Nanobody design against R-phycoerythrin subunit beta

The target was R-phycoerythrin subunit beta (cpeB) from Prochlorococcus marinus subsp. pastoris.

Target sequence: MTVSKSNQILSNDRDLENISNKNIEDIKEFINTANSRLDAIDSITNNSHAIAADAVTAMICENQDSVNTKISLDTTNKMSVCLRDGEIILRIVSYLLISDDESVLSKNCLKDLKNTYLALGVPLKNAIRVFELMRDATISDLKSTVNSMKGEKEFLSDLISNTEFQFERIINLLR

Starting nanobody, numbered sequentially along the chain: QLQLVESGGGLVQPGGSLRLSCEASGFTFSSYTMGWYRQAPGKQRELVAMISTGGSTNYADSVKGRFTISRDNAKNTVYLQMNSLRPEDTAIYYCATYTWEGYTLFDYWGKGTPVTVSS

This is the structural model for those sequences.
Amino acid sequence: MTVSKSNQILSNDRDLENISNKNIEDIKEFINTANSRLDAIDSITNNSHAIAADAVTAMICENQDSVNTKISLDTTNKMSVCLRDGEIILRIVSYLLISDDESVLSKNCLKDLKNTYLALGVPLKNAIRVFELMRDATISDLKSTVNSMKGEKEFLSDLISNTEFQFERIINLLR
Amino acid sequence: QLQLVESGGGLVQPGGSLRLSCEASGFTFSSYTMGWYRQAPGKQRELVAMISTGGSTNYADSVKGRFTISRDNAKNTVYLQMNSLRPEDTAIYYCATYTWEGYTLFDYWGKGTPVTVSS
């Protein structure tokens, strides 16, 4: 949701009828766009625990197929950190979709996430895979939700693309 | 039918440049965000750059300052200018979009164009 657009519309209202009518249409578009964004964020939020939990489980299952990639019980216990952090990451992705405020990545110490995981003994390869699975699951959930939403198709398509981009930015912090 | 056709890949020396093109057909190109992705052998596909319908661009940190995405809506084409290429840029490069068919949202990918950076 972009708060500054509504302020721009109001601050630019200097003449009566023509400026008023354009401002009303800009406000309607802002409200419609904001509602669609909020509906998508509600979908992510309502499914966030399941998305994170399923991603950790899927990563563990992927690593049961080979002796060389089998995950130890100790590593499995450490991956529970990714479940908690996954819900935090989903909140941060939701915030970035509303605000475009890239500073949240620094302010929430996400720039240090790689060093934190190394210090905790969380294997980076496995953590990266969890967040990739979360990205894929979130996109799948949004595609299902978008198909049932009222709104402009172009905006909803851009929302999904932006969600994928924001996930890639966060995942790259661990690469 | 919806088609994305990439071109412009090839073999190039480190420090060199390539310009990838992706020609789209079968949908209203100007109405969709376009992206470039790449996949190196044995690795997961990664987002490289995207450009919105309004022209806003986003880049992976690994390519910022070296790659530039652009679009020409009159030609239904998205471009990726790749400068200062490094061996780690070696991958198959794909253009992609999310698009509607009826009320179902699909993701569409091109066939890819290989890029090899080696001396």

All structures and binding outcomes here were predicted by computer, and none was measured.

1. M50->W was predicted to improve binding greatly. The starting nanobody had no reliable placement on the target. With tryptophan at this CDR2 position it settled into one, in which W50 lay against target A58, C61 and E62 and hydrogen-bonded to the C61 backbone. The indole probably suited this helical patch because it offers a broad face and an NH donor, both of which methionine lacks. This became the working design.

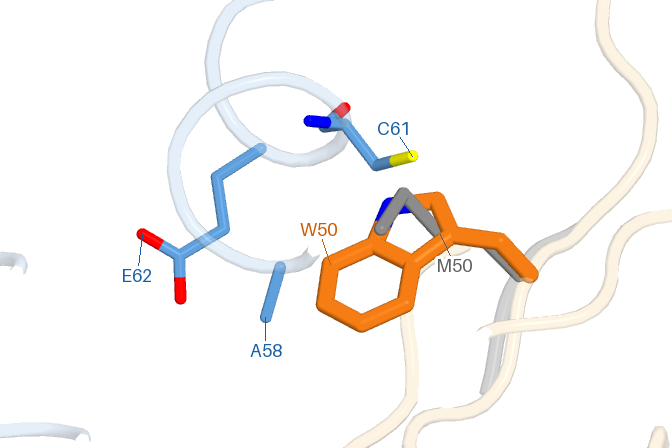
M50->W beside target A58, C61 and E62, with the old binder laid onto the new pose, the old side chain gray, the new one orange and target residues blue. The close-ups each come from a single predicted structure, whose polar contacts are dashed; the text goes by what most predictions agree on, which may be fewer bonds.

2. S30->D + W50->F came out behind in the prediction. In CDR1, D30 reached target H49 and A50, hydrogen-bonding to the histidine, where serine had made no lasting contact. F50 still met target A58, C61 and E62 but could not donate the bond to C61, and binder L47 lost its hold on target S66. The missing indole was a plausible cause, though this pair did not isolate it. Neither change was kept.

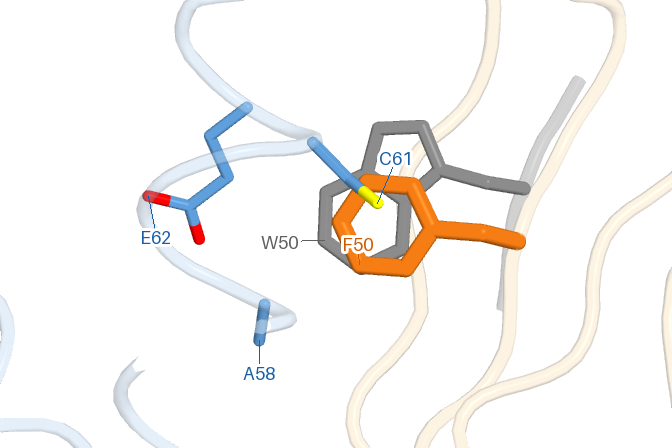
W50->F with target A58, C61 and E62.

3. S56->H + Y108->H left predicted binding about the same. Neither original residue had a persistent contact; H56 in CDR2 only grazed target L133 and D136, and H108 in CDR3 found no partner. The pose shifted, bringing binder T33 to target D54 and A58, while binder Y37 exchanged target Q64 and T69 for the C61 backbone. Gains and losses apparently balanced, and the working design stood.

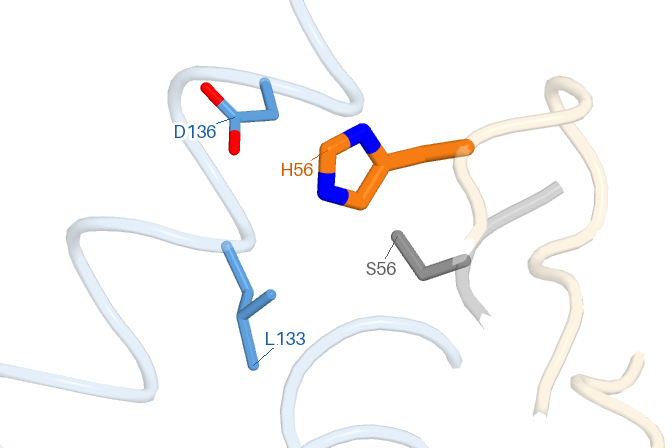
S56->H with target L133 and D136.

4. G35->T + W50->F was predicted to be very harmful. G35, in CDR1, had made no steady contact, whereas W50 had rested on target A58, C61 and E62. The candidate could not be placed reliably, so there were no new contacts to explain the result. Because F50 had been less damaging in candidate 2, the branched threonine may have crowded the neighboring ring or the target helix. Both changes were dropped.

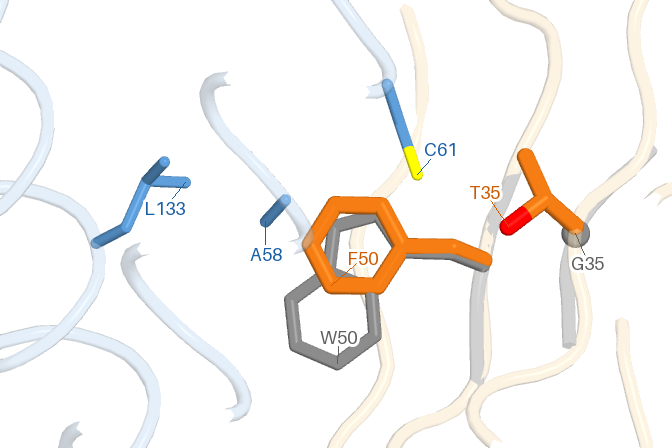
G35->T + W50->F with target A58, C61 and L133, the old binder laid onto the new pose.

5. W50->F + S56->Y came out about level with the working design. F50 kept the packing on target A58, C61 and E62 without the hydrogen bond, and binder L47 again let go of target S66. Unlike serine, Y56 reached the target, lying against E62 and L133 and hydrogen-bonding to E62 and R129. These contacts may have offset the loss of tryptophan, but the pair was not adopted.

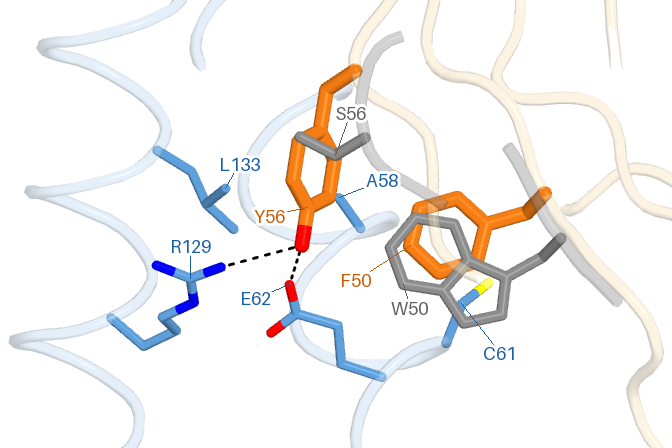
W50->F + S56->Y with target A58, C61, E62, R129 and L133.

6. G35->A + T97->A came out far ahead in the prediction. The new methyl at 35 just brushed target C61, and position 97 in CDR3 had no steady contact before or after. The pose moved, however: framework Y37 switched its hydrogen bond from target Q64 to the C61 backbone, framework R45 engaged target Q64, and binder L47 lost its backbone bond to target S66. The small side chains may have let the binder seat better, though neither could be credited alone. Both entered the working design.

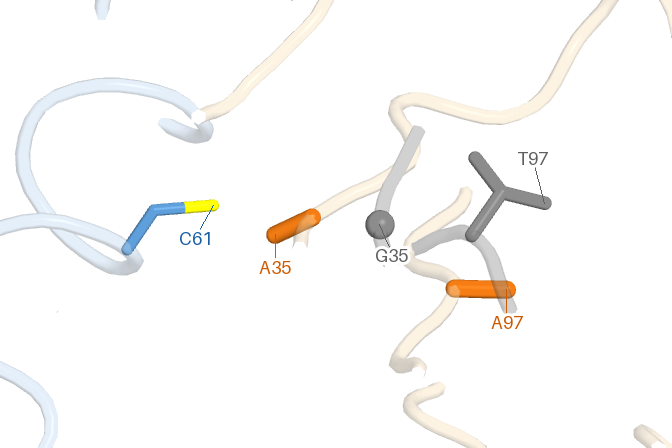
G35->A + T97->A with target C61.

7. S52->V + D107->E made little difference to predicted binding. In CDR2, valine lay against target D54 as serine had. In CDR3, the longer glutamate kept the packing and backbone bond at target I71 but lost K70. Binder W50 and Y103 gained contact with target E62 and S80 respectively, while binder R45 left target Q64 and D65. It looked like an even trade, and neither change was taken up.

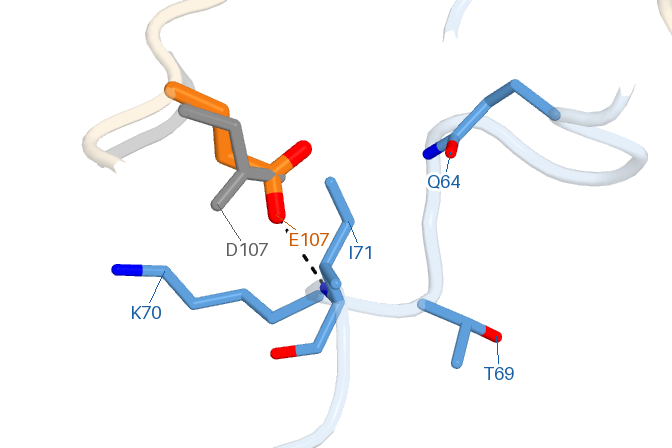
D107->E with target Q64, T69, K70 and I71.

8. T104->E was predicted to be harmless, with no real gain. This CDR3 threonine had no stable partner, and glutamate only skimmed target T76, so the new charge probably stayed mostly in solvent. Binder R45 moved from target Q64 and D65 to N68, and binder W50 added packing on target E62. The working design kept threonine.

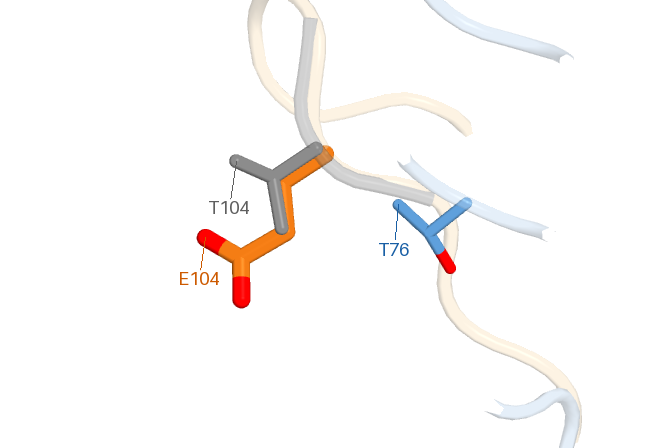
T104->E with target T76.

9. With F27->S + S52->V + D107->E, the prediction was essentially unchanged. Position 27 in CDR1 made no sustained contact with either side chain. V52 stayed on target D54, and E107 lay against target K70 and I71, keeping the hydrogen bond to I71 but not to K70. Binder R45 traded target Q64 for N68, suggesting that this loop could be held in several comparable ways. The candidate was set aside.

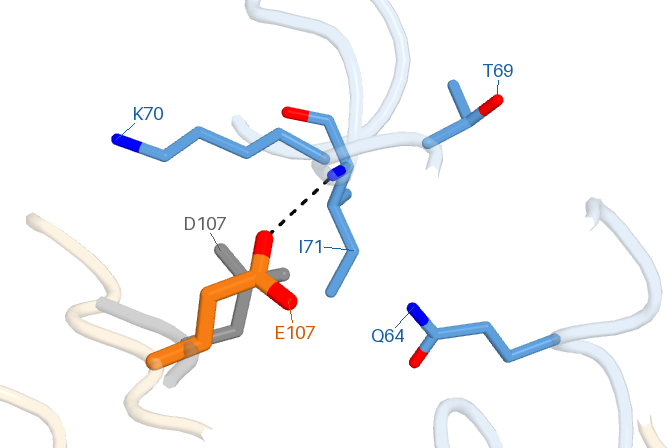
D107->E beside target loop residues Q64, T69, K70 and I71.

10. W50->F, made alone, was predicted to impair binding. In the working design, W50 covered target A58, C61 and L133 and hydrogen-bonded to E62. Phenylalanine retained only A58 and C61, and binder R45, L47 and T53 also lost contacts. This isolated the value of tryptophan, which probably lay in its wider ring and its ability to donate to the glutamate. W50 stayed.

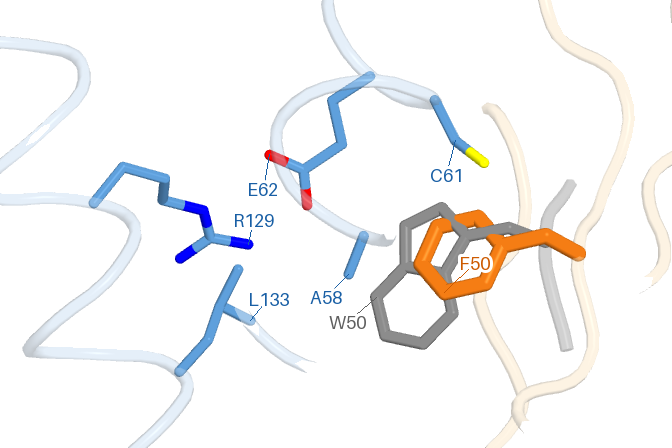
W50->F with target A58, C61, E62, R129 and L133.

11. S52->V + G54->R + D107->E came out neither ahead nor behind. In CDR2, R54 preserved glycine's backbone bond to target D54, added packing on target N47 and A50, and formed a salt bridge with target D141. V52 matched serine's contact, E107 exchanged target K70 for Q64, and binder R45 lost target Q64 and D65. Surface salt bridges often barely repay the cost of shedding water, which may have applied here. Nothing was carried forward.

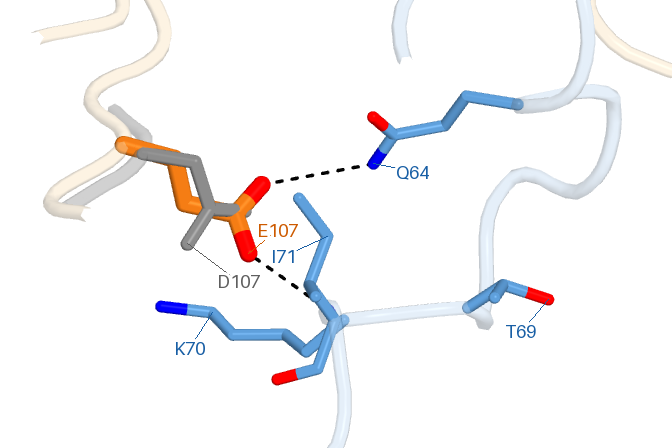
D107->E near target Q64, T69, K70 and I71.

12. F27->S + S52->V + S56->L + D107->E was predicted to be slightly helpful. L56 rested on target D136 and A137, where serine had made no lasting contact. S27 remained unengaged, V52 stayed on target D54, and E107 held target I71 but lost K70. Candidate 9 had carried the other three changes without benefit, so the small gain pointed to leucine, perhaps through burial of a little nonpolar helix surface. All four changes joined the working design.

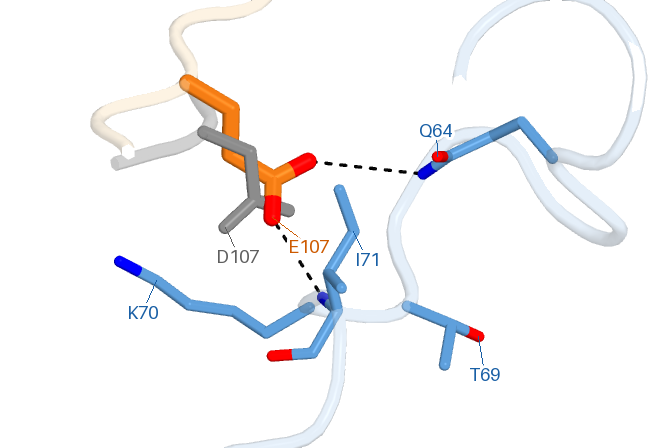
D107->E alongside target Q64, T69, K70 and I71.

13. W50->F + L56->S + Y108->H fell slightly behind in the prediction. F50 lost target L133 and the hydrogen bond to E62, S56 gave up target D136 and A137, and position 108 remained without a partner. Binder Y37 also lost its bond to target C61. The direction agreed with candidates 10 and 12, although the contacts did not explain why the penalty was milder than for W50->F alone. The working design was retained.

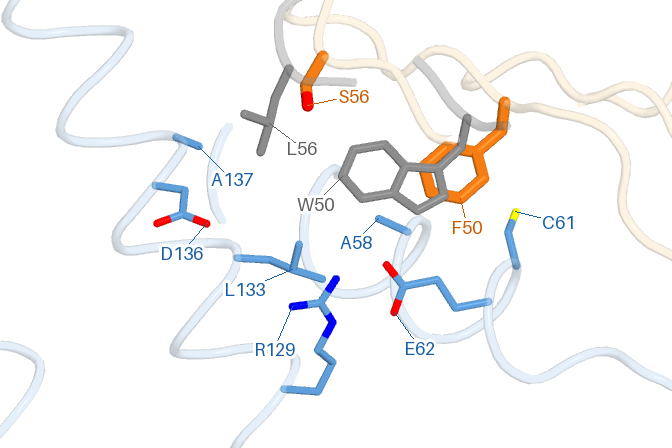
W50->F + L56->S with target A58, C61, E62, R129, L133, D136 and A137.

14. W50->S + T53->I + L56->M, all in CDR2, was predicted to be harmful. S50 touched only target C61, abandoning A58, E62 and L133. I53 kept its backbone bond to target D54 but lost threonine's side-chain hydrogen bond and packing. M56 covered target D136 and A137 as leucine had and added L133, and CDR3 gained contacts too. The losses at 50 and 53 probably outweighed these gains, in unknown shares. The changes were discarded.

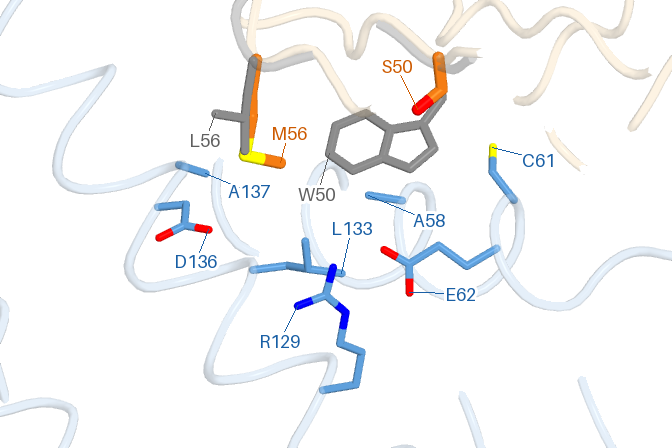
W50->S + L56->M with target A58, C61, E62, R129, L133, D136 and A137.

The best design was candidate 12, far ahead of the start in predicted binding and with a confidently modelled interface. It carried F27->S + G35->A + M50->W + S52->V + S56->L + T97->A + D107->E.

Final sequence: QLQLVESGGGLVQPGGSLRLSCEASGSTFSSYTMAWYRQAPGKQRELVAWIVTGGLTNYADSVKGRFTISRDNAKNTVYLQMNSLRPEDTAIYYCAAYTWEGYTLFEYWGKGTPVTVSS

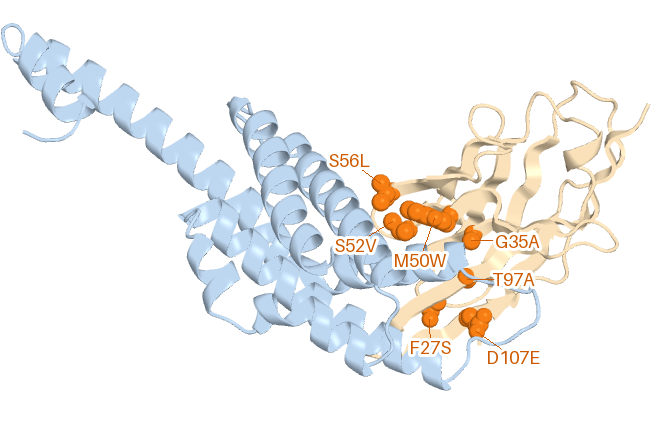
The final complex, with the target pale blue, the binder pale orange and side chains that differ from the start as orange spheres.

The predictions favored a large aromatic with a hydrogen-bond donor at binder position 50, where tryptophan covered target A58, C61, E62 and L133 and bonded to E62. They also strongly favored alanines at 35 and 97 as a pair, apparently for how they seated the binder. Leucine at 56, against target D136 and A137, gave a slight edge, while S27, V52 and E107 were simply tolerated.

The rest of the modelled interface relied largely on residues never changed individually. Binder T53 offered a hydroxyl to target D54 and, like binder G54, a backbone bond. In CDR3, aromatics lay along the target helices: Y98 on T57 and C61, W100 among A53, V56, M79, S80 and L83, and Y103 on L83, R84 and E87. Framework Y37, R45, L47, Y94 and W109 held the target stretch from C61 to V67, and binder E107 bonded to the backbone of target I71.

The predictions argued against a smaller side chain at 50, where even phenylalanine drew level only alongside Y56. Threonine at 35 and isoleucine at 53 were also suspect, though each was tried only with tryptophan removed. Added charge at binder 30, 54 or 104 brought no predicted gain in the candidates that carried it, even when it made new contacts.